Substitutions at the interface between a nanobody and a TfoX domain protein

The nanobody covered a largely helical surface of its target, a bacterial TfoX N-terminal domain-containing protein, where a hydrophobic patch lay among numerous acidic side chains. All structures and changes in binding described here were computed, and none was measured at the bench.

The target sequence was: MPRKPAGKSTLKSNRTSVRKSAPAPDRKSDGFTEFVLDQLAEVRGVTCRAMFGGYGLYQNATFFGIIHRGRLYFKTDERTRTAYVARGMKPFRPNSKQTLKSYYEVPVEVIEDAEQLVTWATQASA

The starting nanobody, numbered sequentially rather than by an antibody scheme, was: QVQLVESGGGLVQAGGSLRLSCAASGFTSSNYASAWFRRAPGKEREFVAAINSYFGTTYYTDSVKGRFTISRDHAKNTVSLQMNSLRPEDTAVYYCARGRRARRSNWEASADYWGQGTRVTVSA

Folding the sequences together gives this model.
């Protein structure tokens, strides 16, 4: 169980120095992040906060996604993970030593289809 | 003011080739998916080809696969449709379109902006 900790605790464990949004990560992640947010525009309450090496995605107060190095990951549970695994997606590994087992990569074919991406994001933020 | 302007249409013999271009202006973002549609005389407008704004993934209707190639030039803000091995049934007005949120189940509903079209006539 990832205790929602890696995603949320990353923001929380930087309790004093990250109260304000950190600058956007270097590289082209801004373009990918903009694309993802545009695809999710019909989902009310989606916000994006900079974090180490990427962005955290929230719906209202619920952390549900991670953007890291041009890839998108959504929170999963036993019910929703099946669709990710069926498409060969793997859990998020922020480094060679850690794996966030409840966050799985969102496949490109879902990201580029706004209807599917909204469905998957809504499931992740529920 | 956003605008899409198609060019490159004309009259061509069956088996020939044409290259259509779509020049875009006034767009504030490069995150648009671009597409080509066509309307043959007496028929409804149909999807021909699309290219994804970020990933560059291409899509084609079955009747043009292997003959038509969609491509984009980010620097010139243009999208092109290379049409080879043309047939009389490719005769149509061809429209360029752009949309921010591609819906692969319905390309026409994904289109937010349309050009005025360029006529392609393929003679037997």
């Amino acid at each position: 169980m990832p205790r929602k900790p890696a995603g949320k605790s990353t923001l929380k464990s930087n309790r004093t120095s990250v109260r304000k949004s950190a600058p956007a990560p270097d590289r082209k992640s801004d373009g990918f992040t903009e694309f993802v947010l545009d695809q999710l525009a019909e989902v009310r309450g989606v916000t994006c906060r900079a974090m180490f090496g990427g962005y955290g995605l929230y719906q209202n107060a619920t952390f549900f996604g991670i953007i890291h190095r041009g890839r998108l990951y959504f929170k999963t549970d036993e019910r929703t993970r099946t669709a990710y695994v069926a498409r060969g997606m793997k859990p998020f590994r922020p480094n060679s030593k850690q794996t966030l087992k409840s966050y799985y990569e969102v496949p490109v074919e879902v990201i580029e289809d706004a209807e599917q991406l909204v469905t998957w994001a809504t499931q992740a933020s529920a | 003011q956003v605008q899409l302007v198609e060019s490159g249409g004309g009259l061509v013999q069956a088996g020939g080739s044409l290259r259509l271009s779509c020049a875009a202006s006034g767009f504030t973002s490069s995150n648009y998916a671009s597409a080509w549609f066509r309307r043959a005389p007496g028929k409804e407008r149909e999807f021909v080809a699309a290219i994804n704004s970020y990933f560059g993934t291409t899509y084609y209707t079955d009747s043009v696969k292997g003959r038509f190639t969609i491509s984009r030039d980010h620097a010139k803000n243009t999208v092109s449709l290379q049409m080879n091995s043309l047939r009389p049934e490719d005769t149509a007005v061809y429209y360029c379109a752009r949309g921010r949120r591609a819906r692969r189940s319905n390309w026409e509903a994904s289109a937010d902006y349309w050009g005025q079209g360029t006529r392609v006539t393929v003679s037997a």

At the outset, the binder's CDR2 laid aromatic rings against target G31, F32, F35, V108 and I111. CDR1 reached target E34, F35 and D38, while an arginine-rich CDR3 met target D38 and the stretch from E112 to E115. Each candidate was made from the incumbent, the best design so far, and compared with it.

The first candidate, Y59R, replaced a CDR2 tyrosine that hydrogen-bonded to target E112. It was predicted to be a poorer binder. No reliable bound arrangement emerged, so a positive charge near this glutamate was apparently not enough.

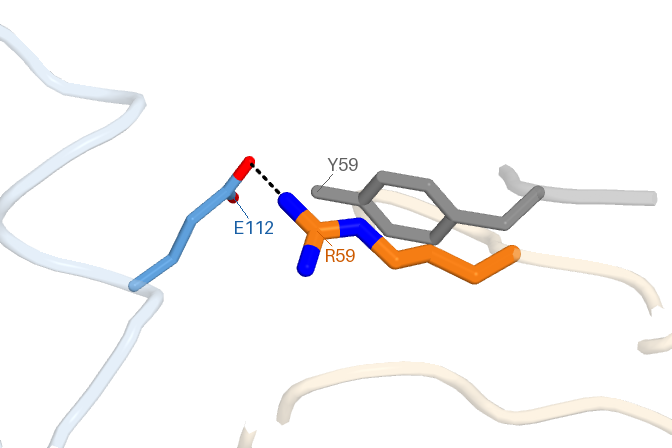
Y59R beside target E112, with the old side chain in gray, the new in orange and the target in blue. In every panel, a dashed line is a polar contact in that particular model; only those that persist from model to model count as bonds in the text.

The next combined Y54S, F55I and S105Y. Both old rings lay on the hydrophobic patch, and the serine hydrogen-bonded to target E115. This candidate was expected to engage less tightly than the incumbent. Its placement was uncertain, perhaps because smaller side chains covered the patch less well.

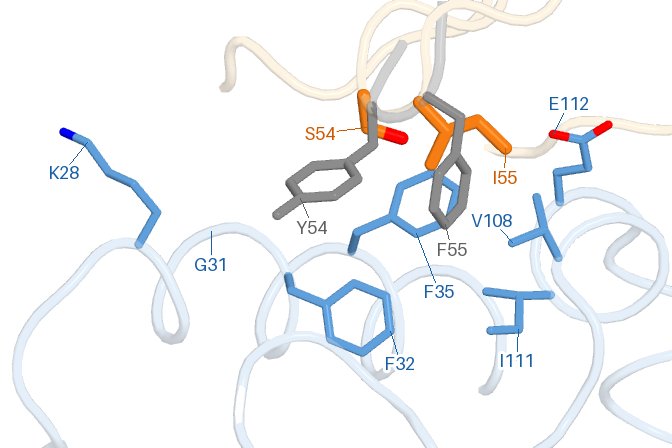
F55I and Y54S, superimposed on the earlier pose, with target F32, F35, V108 and I111.

S53L, Y54F and R103Y came together. Binder S53 had grazed target F35, Y54 had rested on target G31, F32 and F35, and R103 on target E115. The set outperformed the incumbent in the prediction and was carried forward. In a shifted pose, F54 kept the same partners and L53 made no lasting contact. Y103 lay against target A114 and E115, with a main-chain hydrogen bond to E112. Binder Y32 engaged target F35 and D38, while binder N31 and S105 lost hydrogen bonds. The new rings may have seated the loops better, although no substitution could be credited alone.

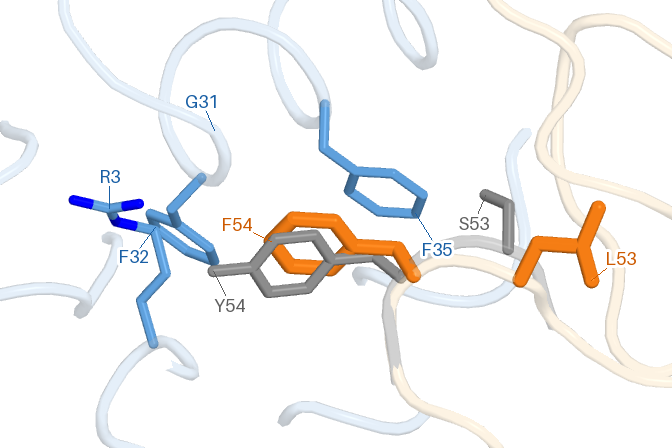
Y54F and S53L near target G31, F32 and F35, with the old binder superimposed on the new pose.

F54Y and Y103R restored two original residues, replacing the rings on the patch and on target A114 and E115. Predicted affinity fell. Y54 added a hydrogen bond to the target F32 backbone and R103 a salt bridge to target E115, but binder R101 left target D38. L53 alone therefore did not account for the earlier gain, and the new polar bonds may not have repaid the cost of shedding water.

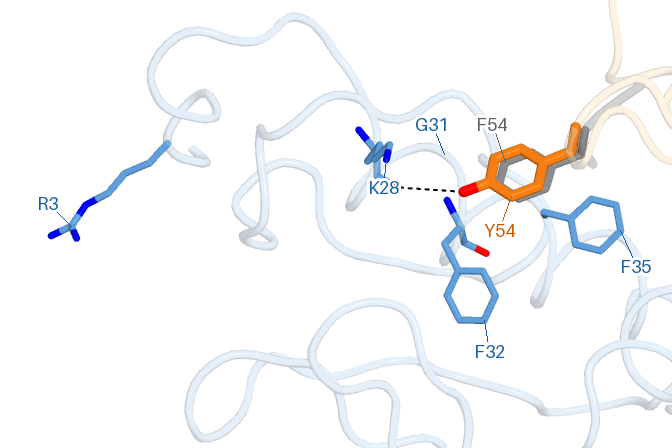
F54Y against target G31, F32 and F35.

A102S altered a CDR3 alanine that touched target F35 and bonded through its backbone to target Q39 and A114. The variant was modelled to bind about as strongly as the incumbent and was not retained. Serine added hydrogen bonds to target Q39 and the E112 backbone but lost the F35 contact, plausibly an even trade.

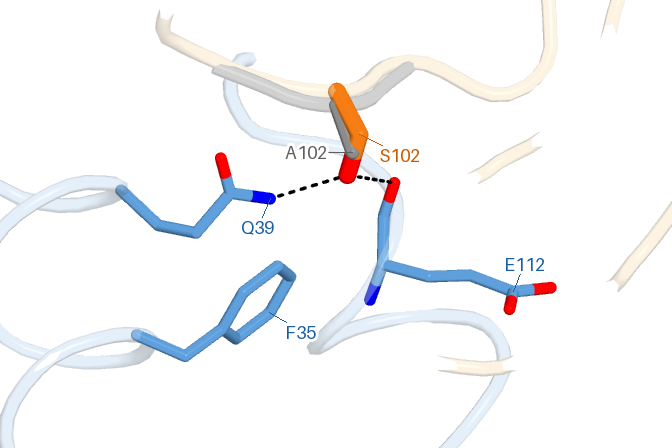
A102S among target F35, Q39 and E112.

S30G and F54N replaced a CDR1 serine bonded to target D38 and the ring on target G31, F32 and F35. The pair was predicted to leave a far poorer binder, with no dependable pose. Glycine has no hydroxyl and asparagine offers little nonpolar surface, so either could have contributed.

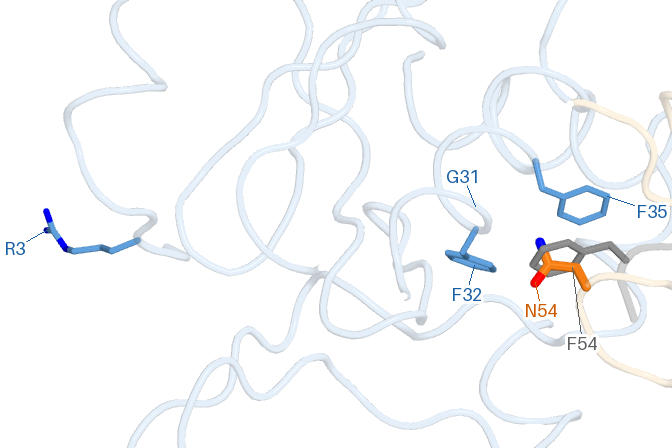
F54N beside target G31, F32 and F35.

R101V was paired with Y103R. Binder R101 had touched target D38, Q39 and A114 and formed a salt bridge with E42, while Y103 lay on target A114 and E115. The modelled candidate engaged less tightly than the incumbent. Valine kept contact with Q39 and A114 but lost the salt bridge, and R103 only brushed the target. New bonds from binder S105 to target D113 seemingly did not compensate.

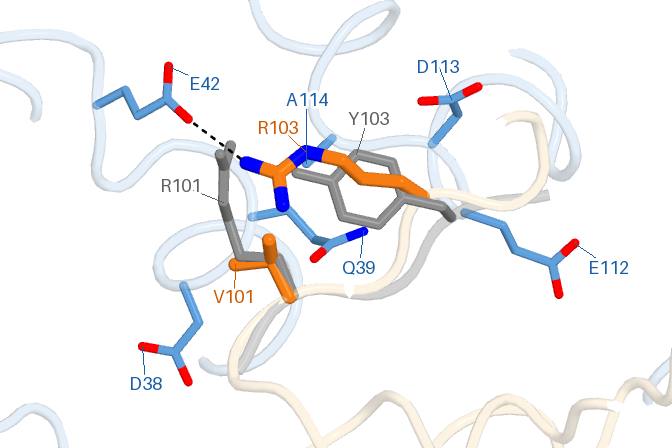
R101V and Y103R near target Q39, E42 and A114, with the old binder superimposed on the new pose.

Another candidate joined A33V, at a position without steady target contact, to F54Y on the patch and Y103R beside target A114 and E115. It underperformed the incumbent in the calculation. V33 stayed uninvolved and R103 formed a salt bridge with target E115. Binder Y54 and A102 both lost target F35, which may have outweighed fresh contacts with target E112.

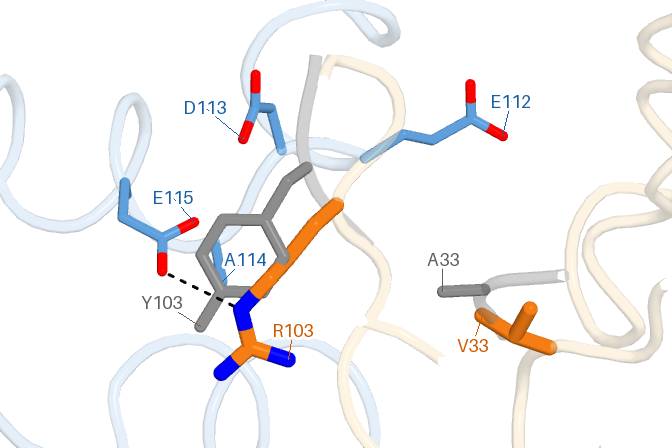
Y103R and A33V, with target E112 through E115.

N52E, F54Y and Y103S changed those same two rings and an asparagine that lightly touched target F35 and E112. Computed affinity dropped sharply, and the binder could not be placed with confidence. Repulsion between the new glutamate and target E112 may have compounded the changes to the rings.

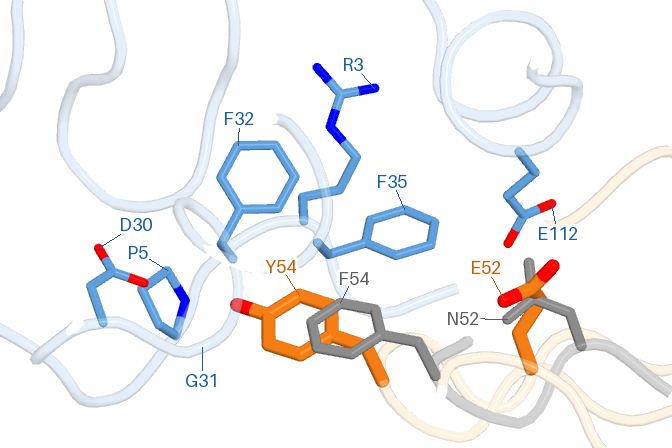
F54Y and N52E near target F32, F35 and E112.

S30T and R104K exchanged the serine bonded to target D38 and an arginine that lay along target E109, E112 and D113, forming a salt bridge with E112. In the prediction, this variant bound less strongly than the incumbent. T30 merely grazed target E34, and K104 retained only target D113. Both bonds were gone, suggesting that side-chain shape and reach mattered as well as chemical class.

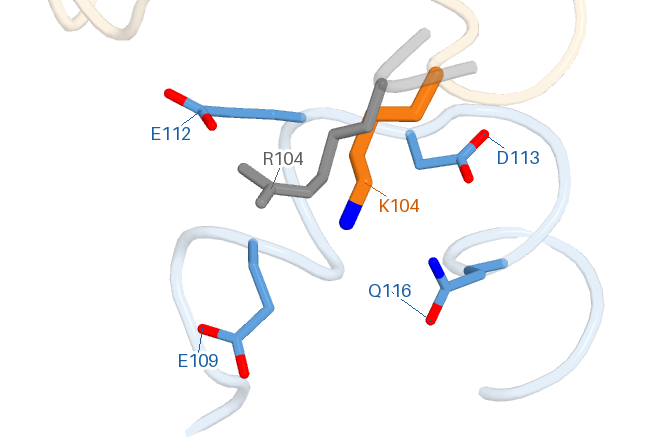
R104K with target E109, E112 and D113.

L53G, at a position with no persistent target contact, accompanied F54Y on the patch and Y103R beside target A114 and E115. The predicted result was a much poorer binder. Y54 stayed on the patch, but R103 scarcely reached the target and binder Y32 lost target F35 and D38. Since the two reversions alone had cost less, leucine may have supported the loop conformation in a way that flexible glycine could not.

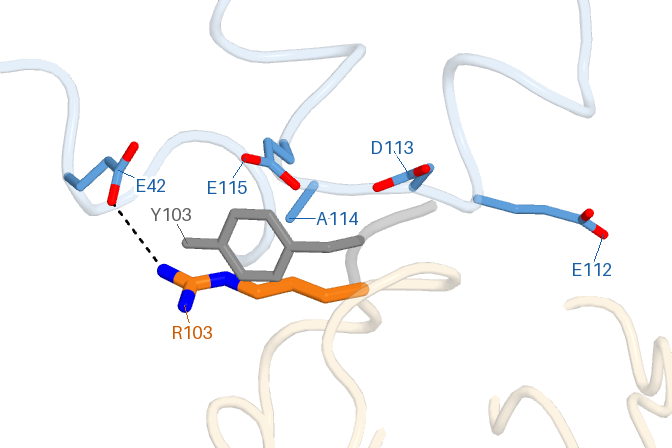
Y103R near target D113, A114 and E115.

F55R and Y103F replaced the ring on target F32, F35 and E112 and the tyrosine on target A114 and E115. The candidate was expected to engage far less tightly than the incumbent. It found no convincing pose, possibly because a charge was costly to bury in the hydrophobic patch, though Y103F could have shared the blame.

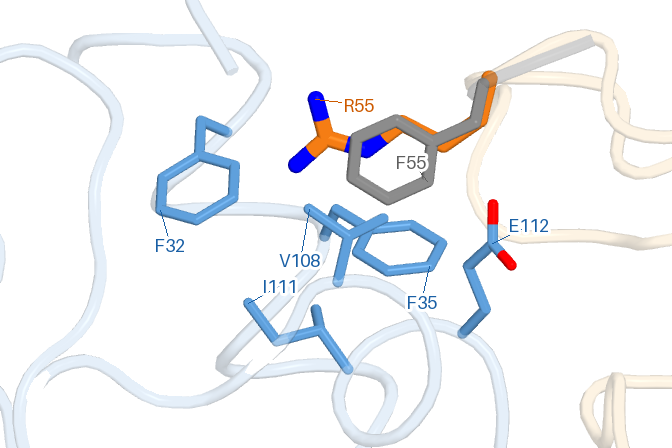
F55R, superimposed on the earlier pose, with target F32, F35, I111 and E112.

F55M and Y103F altered the same contacts, together with T57S at a threonine hydrogen-bonded to target E112. The set fell far short of the incumbent in the prediction. No trustworthy complex was obtained; flexible methionine may have been a poor stand-in for a flat ring, but the three effects were inseparable.

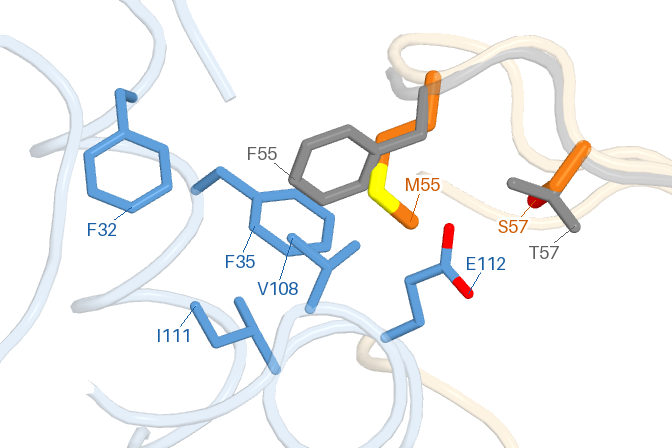
F55M and T57S, superimposed on the earlier pose, with target F32, F35 and E112.

F55V changed only the ring against target F32, F35 and E112. Predicted affinity fell steeply, again without a settled pose. Because valine is also nonpolar, this isolated substitution suggested that the patch required the size or shape of phenylalanine.

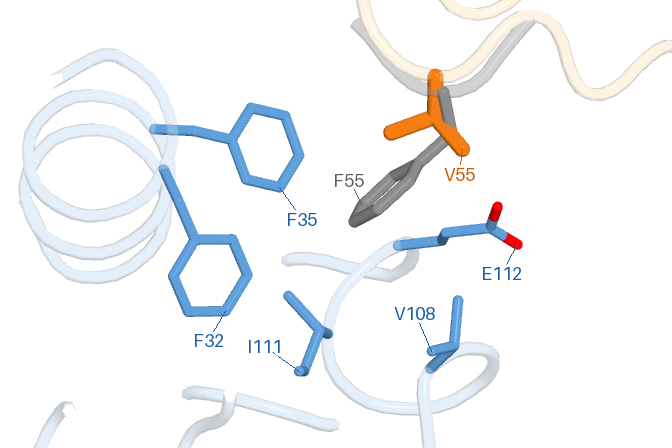
F55V, superimposed on the earlier pose, with target F32, F35, V108 and I111.

Y59R and S105Y replaced the tyrosine bonded to target E112 and a serine that now only skimmed target D113. The variant was modelled to bind more strongly and became the incumbent. R59 made no steady contact, Y105 just reached target D113 and Q116, and binder R101 lost its packing against target D38 and Q39. These contacts did not explain the gain. Both substitutions had appeared in earlier losing candidates, so their effects probably depended on the surrounding sequence.

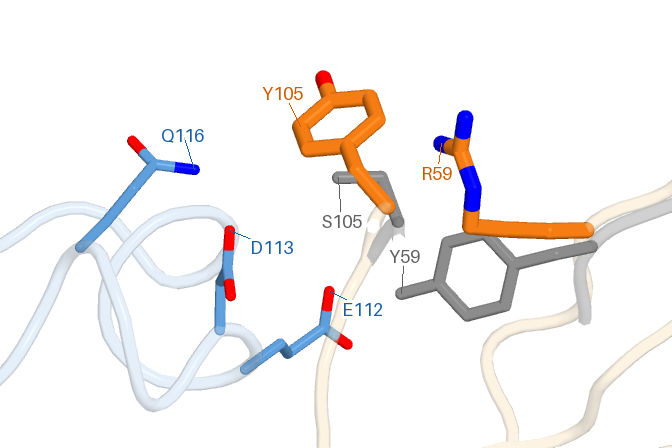
S105Y and Y59R with target E112, D113 and Q116.

Y32H altered a CDR1 tyrosine that rested on target F35 and D38 and hydrogen-bonded to the latter. It was predicted to make a better binder and was kept. Histidine preserved those interactions, and in the adjusted pose binder S30 bonded to target D38, R100 settled against that aspartate, and N52 met target F35. The smaller ring may have let its neighbours approach more closely.

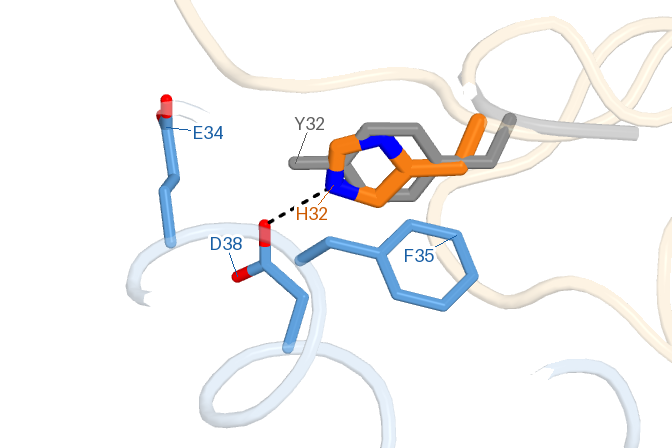
Y32H against target E34, F35 and D38.

F54Y and Y103F added a hydroxyl to the ring on target G31, F32 and F35 and removed one from the ring on target A114 and E115. The computed candidate engaged far less tightly than the incumbent and had no reliable pose. Every candidate bearing Y103F had fared very badly, hinting at a role for that hydroxyl, but the substitution was never tested alone.

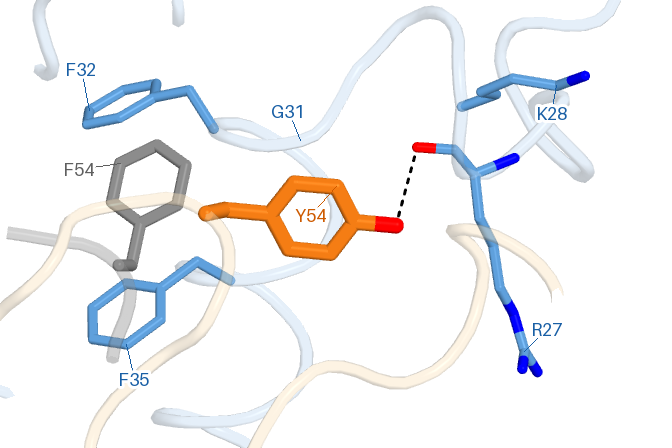
F54Y near target G31, F32 and F35.

The best design overall carried Y32H, S53L, Y54F, Y59R, R103Y and S105Y. It was predicted to bind far better than the starting nanobody, through a confidently modelled interface.

Its sequence was: QVQLVESGGGLVQAGGSLRLSCAASGFTSSNHASAWFRRAPGKEREFVAAINLFFGTTRYTDSVKGRFTISRDHAKNTVSLQMNSLRPEDTAVYYCARGRRAYRYNWEASADYWGQGTRVTVSA

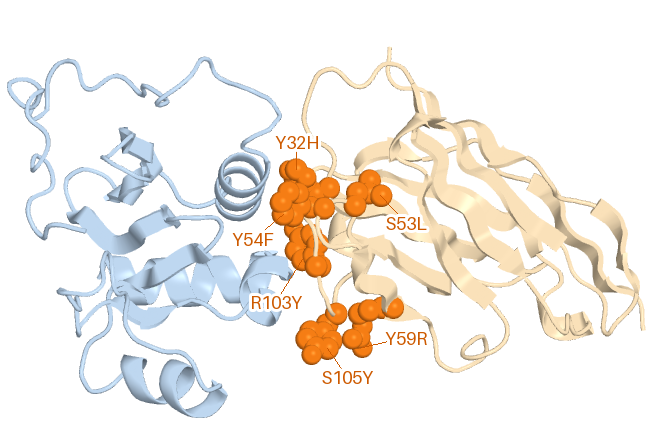
The final complex, with the target in pale blue, the binder in pale orange and the substituted side chains as orange spheres.

The predictions favored phenylalanines at binder positions 54 and 55, covering the patch around target F32 and F35, and a tyrosine at 103 against target A114 and E115. Around these rings they favored well-placed partners for the target's acids: binder S30, H32 and R100 for D38, binder R101 for E42, and binder T57 and R104 for E112. A small residue at binder position 102, alanine or serine, maintained backbone bonds to target Q39 and A114. Binder L53, and R59 together with Y105, were also favored despite little direct contact.

The predictions argued against replacing binder F55 and, on evidence from combined substitutions, against a more polar residue at 54, glycine at 53, an acid at 52, loss of the tyrosine at 103, or shortening the arginines at 101 and 104. Acidic as this surface was, an extra positive charge or salt bridge did not reliably improve modelled binding, and the favored designs kept their aromatic contacts intact.